User: The target is a bacterial ArnR1-like winged helix-turn-helix domain-containing protein, possibly just one domain of it.

Target sequence: MSFENAARHNAAVRGYILRMLVRGYRGALAVRRISNDLVRNSMVTDPDIWEPLKYLYDMGFIEFTDKSVTPDKAYTRDGVARLTTKGVRFIENGGDTESGIDL

Starting minibinder, 63 residues: MSKYEKAFDKLFMAALDASSARIVDLLHDAREEYTSNGASEPTDEAFSKALDEIAKAFEEETQ

Where does the binder sit?

Reply: It lays its first two helices and their connecting loop across a site of mixed chemistry. The target's strands offer nonpolar Ala28, Leu29, Ala30 and Val80, its loops carry Tyr25, Arg26, Thr65, Asp66 and Asp78, and its helices add Arg23 and Arg33. All structures and binding changes here are computed, not measured.

User: What happens on changing the binder's serine 19 to glycine?

Reply: Predicted binding is about the same, so the starting design remains the parent. In the connecting loop, Ser19 hydrogen bonds to the target's Thr65 and the backbone of Asp66. Glycine only grazes the target, but new contacts from the binder's Phe8, Phe12 and His28 may offset the loss.

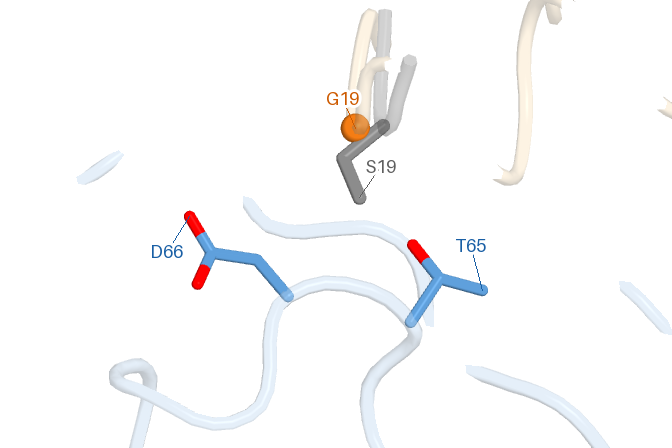
Serine 19 to glycine, with the old side chain in gray, the new residue in orange and the target's Thr65 and Asp66 in blue. Here and below, any dashes link polar atoms that lie close in one sampled model; a bond that most other predictions lack is treated as absent in the text.

User: And valine 24 to phenylalanine?

Reply: This mutant is predicted to bind more weakly and is set aside. Val24, on the binder's second helix, just brushes the target's Ala30. The mutant has no reliable placement, perhaps because a large ring cannot fit against the strands.

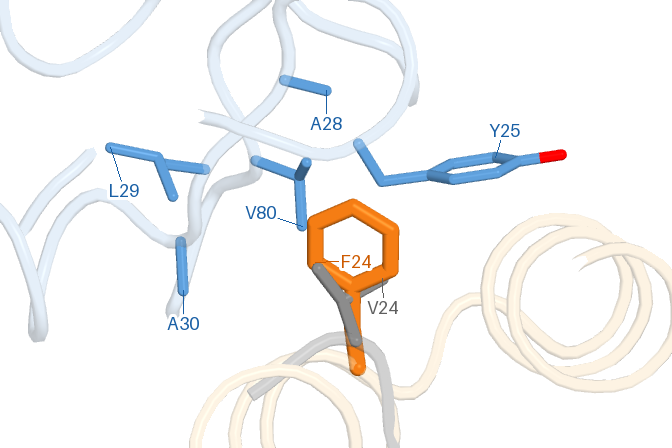
Valine 24 to phenylalanine, near the target's Ala28, Leu29, Ala30 and Val80.

User: What about alanine 21 to asparagine?

Reply: It comes out behind in the prediction, so alanine stays. On the second helix, Ala21 rests against the target's Ala30 and Asp78. Where asparagine would sit is uncertain, but a larger, polar group may suit that close approach poorly.

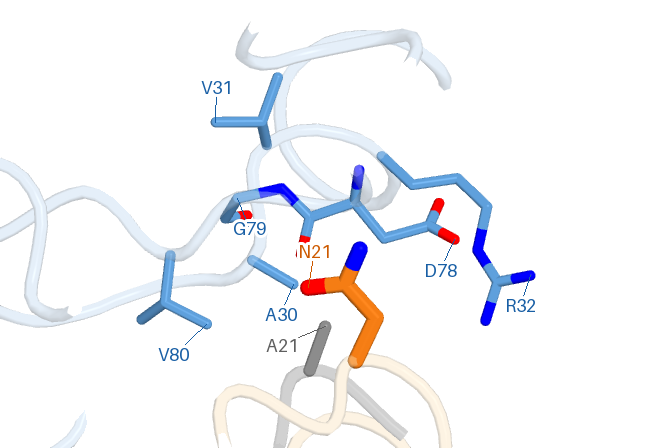
Alanine 21 to asparagine, near the target's Ala30, Asp78 and Val80.

User: How does aspartate 9 to leucine fare?

Reply: Weaker binding is predicted, and the parent stands. From the first helix, Asp9 lies against the target's Tyr25, hydrogen bonds to it and forms a salt bridge with Arg26. Leucine can make neither polar interaction, which probably explains why no dependable complex emerges.

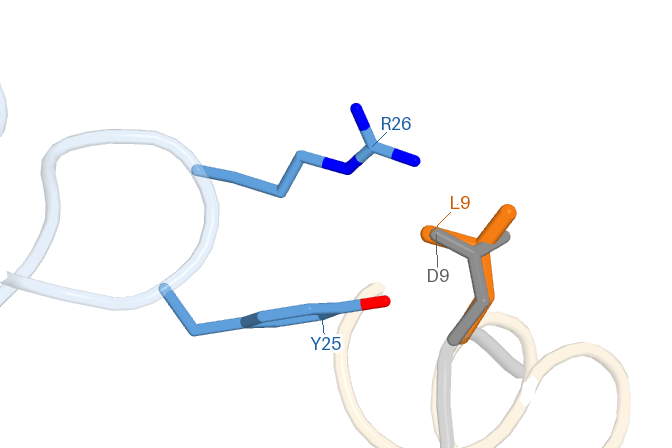
Aspartate 9 to leucine, beside the target's Tyr25 and Arg26.

User: And aspartate 25 to glutamine?

Reply: The prediction puts it behind the parent, which is kept. Asp25, on the second helix, forms a salt bridge with the target's Arg33. The mutant's arrangement is unresolved, though losing the negative charge is a plausible cost.

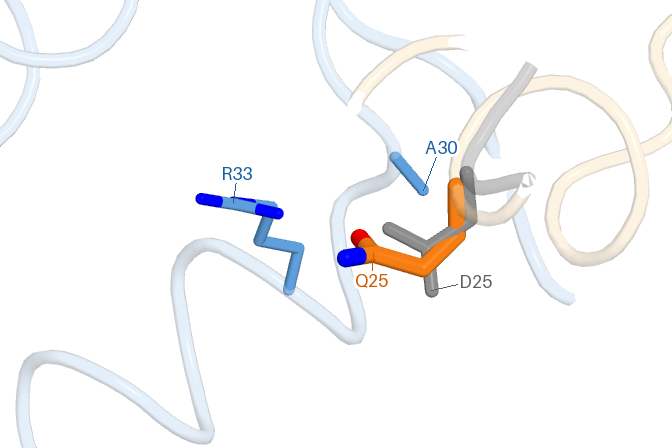
Aspartate 25 to glutamine, beside the target's Ala30 and Arg33.

User: What if serine 19 to tyrosine comes with alanine 21 to methionine?

Reply: The pair is predicted to bind more weakly, and neither change is kept. Small residues facing the target's Thr65, Asp66, Ala30 and Asp78 give way to bulky ones, and the binder no longer settles convincingly. Crowding is possible, but either change could be responsible.

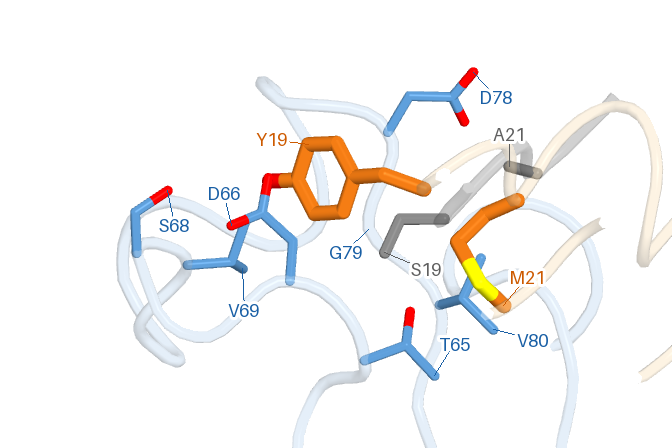
Serine 19 to tyrosine and alanine 21 to methionine, laid onto the parent's pose near the target's Thr65, Asp66 and Asp78.

User: How about leucine 16 to phenylalanine with aspartate 25 to glutamate?

Reply: This mutant falls behind in the prediction and is dropped. In the parent, first-helix Leu16 leans on the target's Arg26, while Asp25 pairs with its Arg33. Both replacements are larger versions of similar chemistry, so shape may matter, but the new contacts are uncertain and the effects cannot be separated.

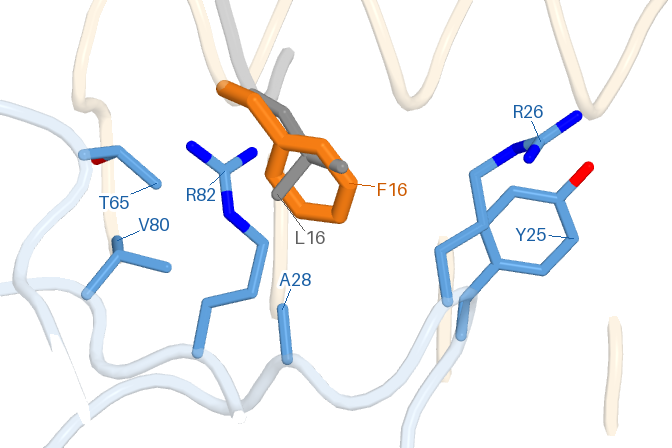
Leucine 16 to phenylalanine, near the target's Arg26, Thr65, Val80 and Arg82.

User: And leucine 16 to histidine with arginine 31 to asparagine?

Reply: Modelled binding is weaker, leaving the parent in place. Histidine makes position 16 more polar, while asparagine may be too short to reach the target's Tyr25 and Arg23 backbone as second-helix Arg31 does. No trustworthy structure emerges, and either could be at fault.

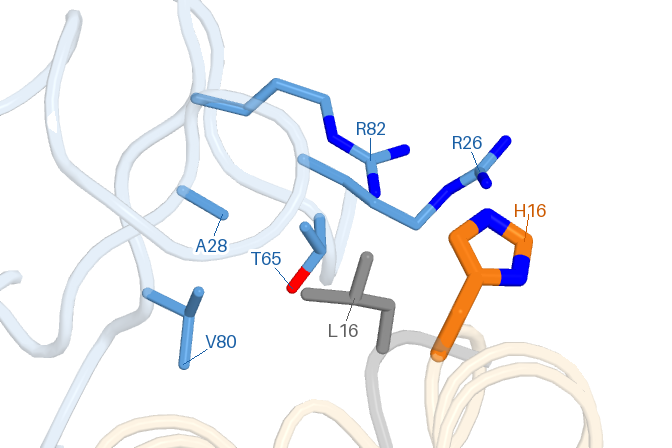
Leucine 16 to histidine, near the target's Arg26, Thr65 and Val80.

User: What does serine 19 to lysine do?

Reply: It is predicted to bind more tightly and becomes the parent. Lys19 gives up serine's hydrogen bonds but still lies against the target's Asp66, where a positive charge is plausibly welcome. Elsewhere, the binder's Phe12 gains contact with the target's Arg26, and its Leu16 with the target's Thr65.

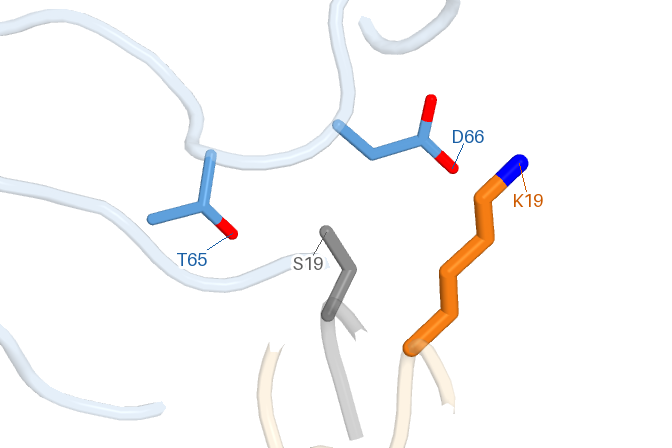
Serine 19 to lysine, beside the target's Thr65 and Asp66.

User: And lysine 19 to aspartate?

Reply: That comes out far behind in the prediction, so lysine stays. Where Lys19 meets the target's Asp66, the mutant would bring two negative charges together. It cannot be placed reliably, but repulsion is a reasonable inference.

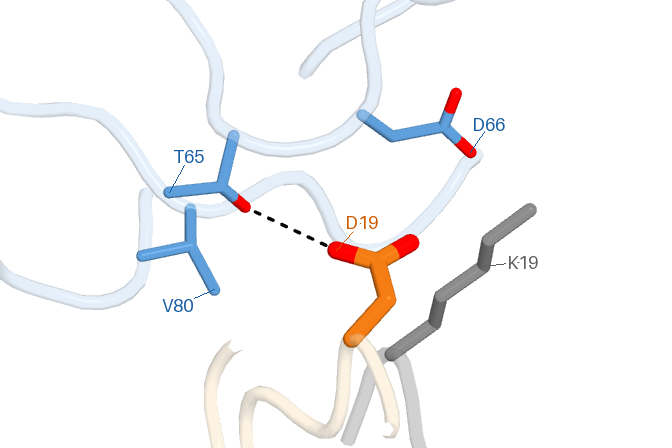
Lysine 19 to aspartate, near the target's Thr65, Asp66 and Val80.

User: What about alanine 39 to proline with alanine 55 to glycine?

Reply: The pair comes out ahead in the prediction, and both changes carry forward. Position 39 is in a binder loop and position 55 in the third helix, and neither touches the target steadily before or after. The binder's Val24 even loosens its contact with the target's Val80. The contacts do not explain this gain, and neither change can be credited alone.

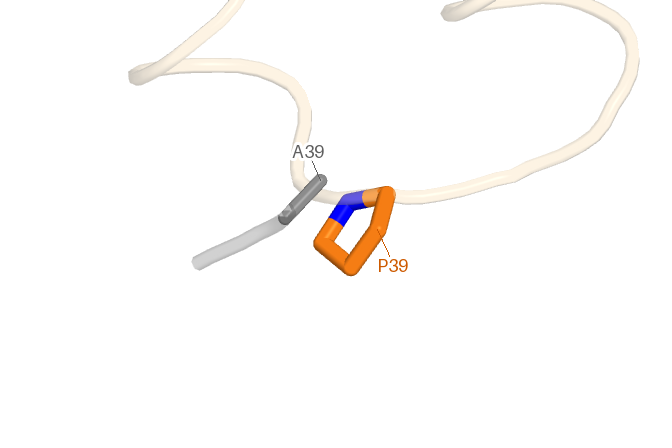
Alanine 39 to proline, with no target residue close enough to be drawn.

User: How does lysine 19 to arginine fare with valine 24 to alanine?

Reply: It is predicted to bind much more weakly, so the parent holds. Lys19 now has a salt bridge to the target's Asp66, and arginine preserves it. Ala24 loses valine's light touch on the target's Ala30 and Val80. That hints that valine fills useful space, although arginine could also contribute to the loss.

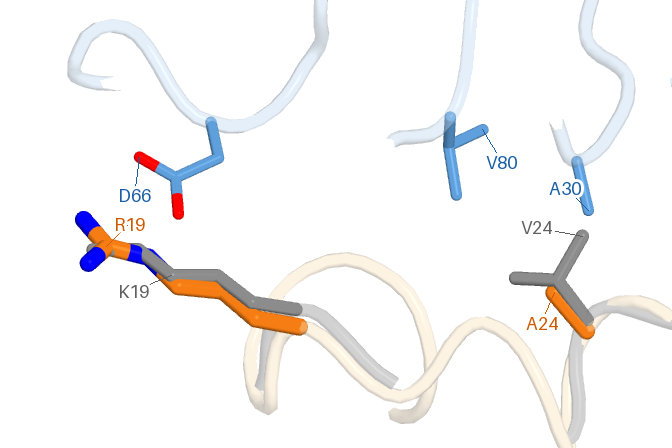
Lysine 19 to arginine and valine 24 to alanine, with the target's Ala30, Asp66 and Val80.

User: And aspartate 25 to asparagine?

Reply: Predicted binding weakens, and aspartate is retained. Asn25 loses the salt bridge to the target's Arg33 and only skims that residue and Ala30. Since asparagine is about the same size, and neutral glutamine also falls behind, the charge probably matters.

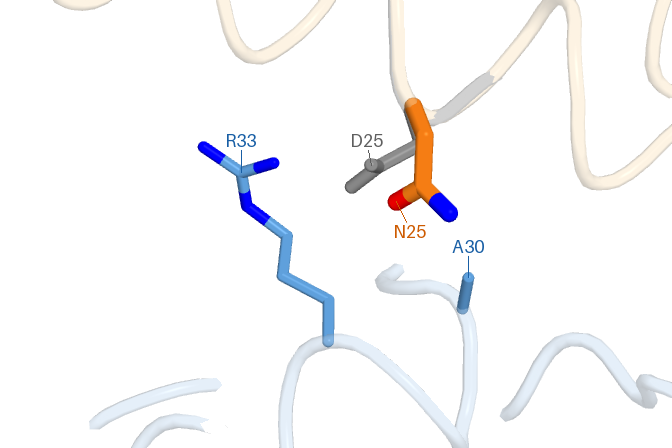
Aspartate 25 to asparagine, beside the target's Ala30 and Arg33.

User: What happens with phenylalanine 8 to histidine?

Reply: Tighter binding is predicted, making this the parent. Either ring, on the first helix, rests against the target's Tyr25, so the contact differences lie elsewhere. The binder's Val24 regains its packing with the target's Val80, and its Glu32 switches salt bridges from the target's Arg33 to Arg23. Its Arg31 loses the hydrogen bond to that Arg23's backbone. A small shift in seating may underlie the gain.

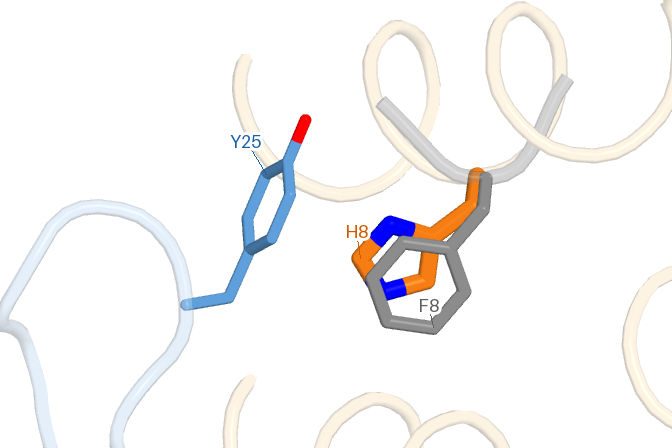
Phenylalanine 8 to histidine, beside the target's Tyr25.

User: How about leucine 16 to glutamate?

Reply: In the prediction it lands far behind, so leucine stays. Leu16 sits against the target's Thr65, whereas the mutant finds no convincing position. Burying a charge near the target's nonpolar Ala28 and Val80 is likely to be costly.

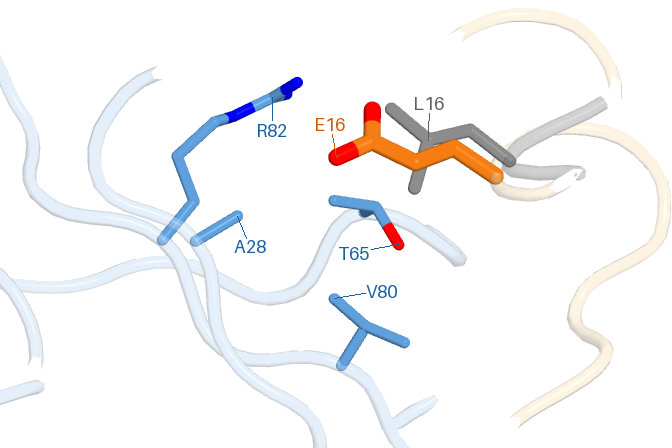
Leucine 16 to glutamate, laid onto the parent's pose near the target's Ala28, Thr65, Val80 and Arg82.

User: And phenylalanine 12 to leucine?

Reply: This mutant is expected to bind far more weakly and is not kept. From the first helix, Phe12 covers the target's Tyr25 and Arg26. Leucine's contacts are unresolved, but it is also nonpolar, which suggests that the broad, flat ring is what counts.

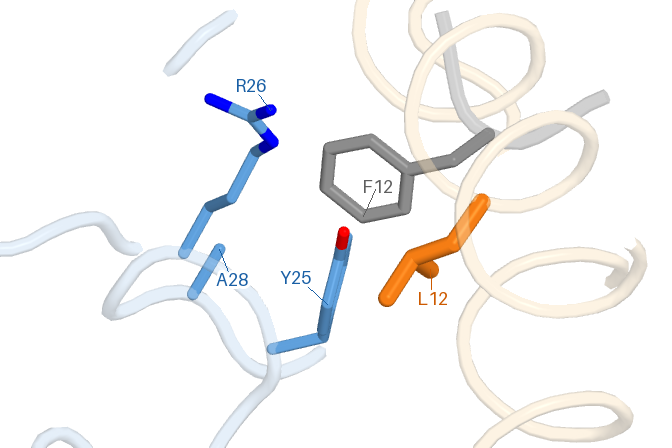
Phenylalanine 12 to leucine, near the target's Tyr25, Arg26 and Ala28.

User: Which design is best overall?

Reply: The one combining serine 19 to lysine, alanine 39 to proline, alanine 55 to glycine and phenylalanine 8 to histidine. It is predicted to bind far more tightly than the start, and its interface is modelled with confidence.

Final sequence: MSKYEKAHDKLFMAALDAKSARIVDLLHDAREEYTSNGPSEPTDEAFSKALDEIGKAFEEETQ

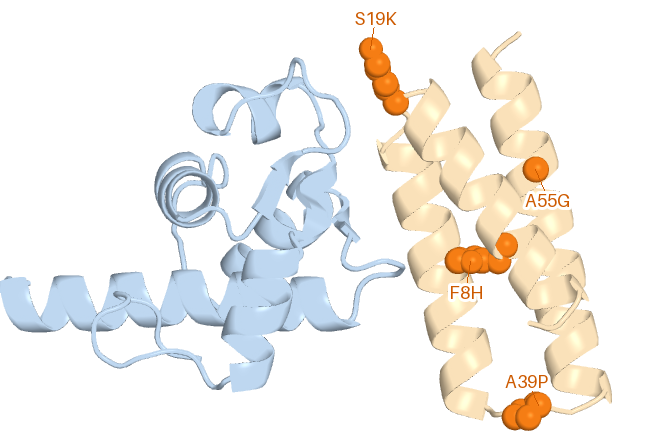
The final complex, with the target in pale blue, the binder in pale orange and side chains that differ from the start as orange spheres.

User: So what does this target want from a binder?

Reply: Around the target's Tyr25 and Arg26, the predictions favor an aromatic ring at binder position 12, aspartate at 9 and histidine over phenylalanine at 8, with Met13 and Arg31 packing alongside. They also favor complementary charges: Lys19 by the target's Asp66, and Asp25 by its Arg33. The binder's His28 and Asp29 also meet Arg33, and its Glu32 pairs with the target's Arg23, though no mutant tests those three.

Between these patches, the predictions favor modest nonpolar side chains, with the binder's Leu16, Ala21 and Val24 against the target's Thr65, Asp78 and Val80, respectively. Away from the interface, Pro39 and Gly55 are supported only as a pair.

Among single changes, the predictions weigh most heavily against an acid at binder position 16 or 19 and against losing the ring at 12. They also disfavor removing the charge at 9 or 25, placing asparagine at 21, or adding a bulky ring at 24.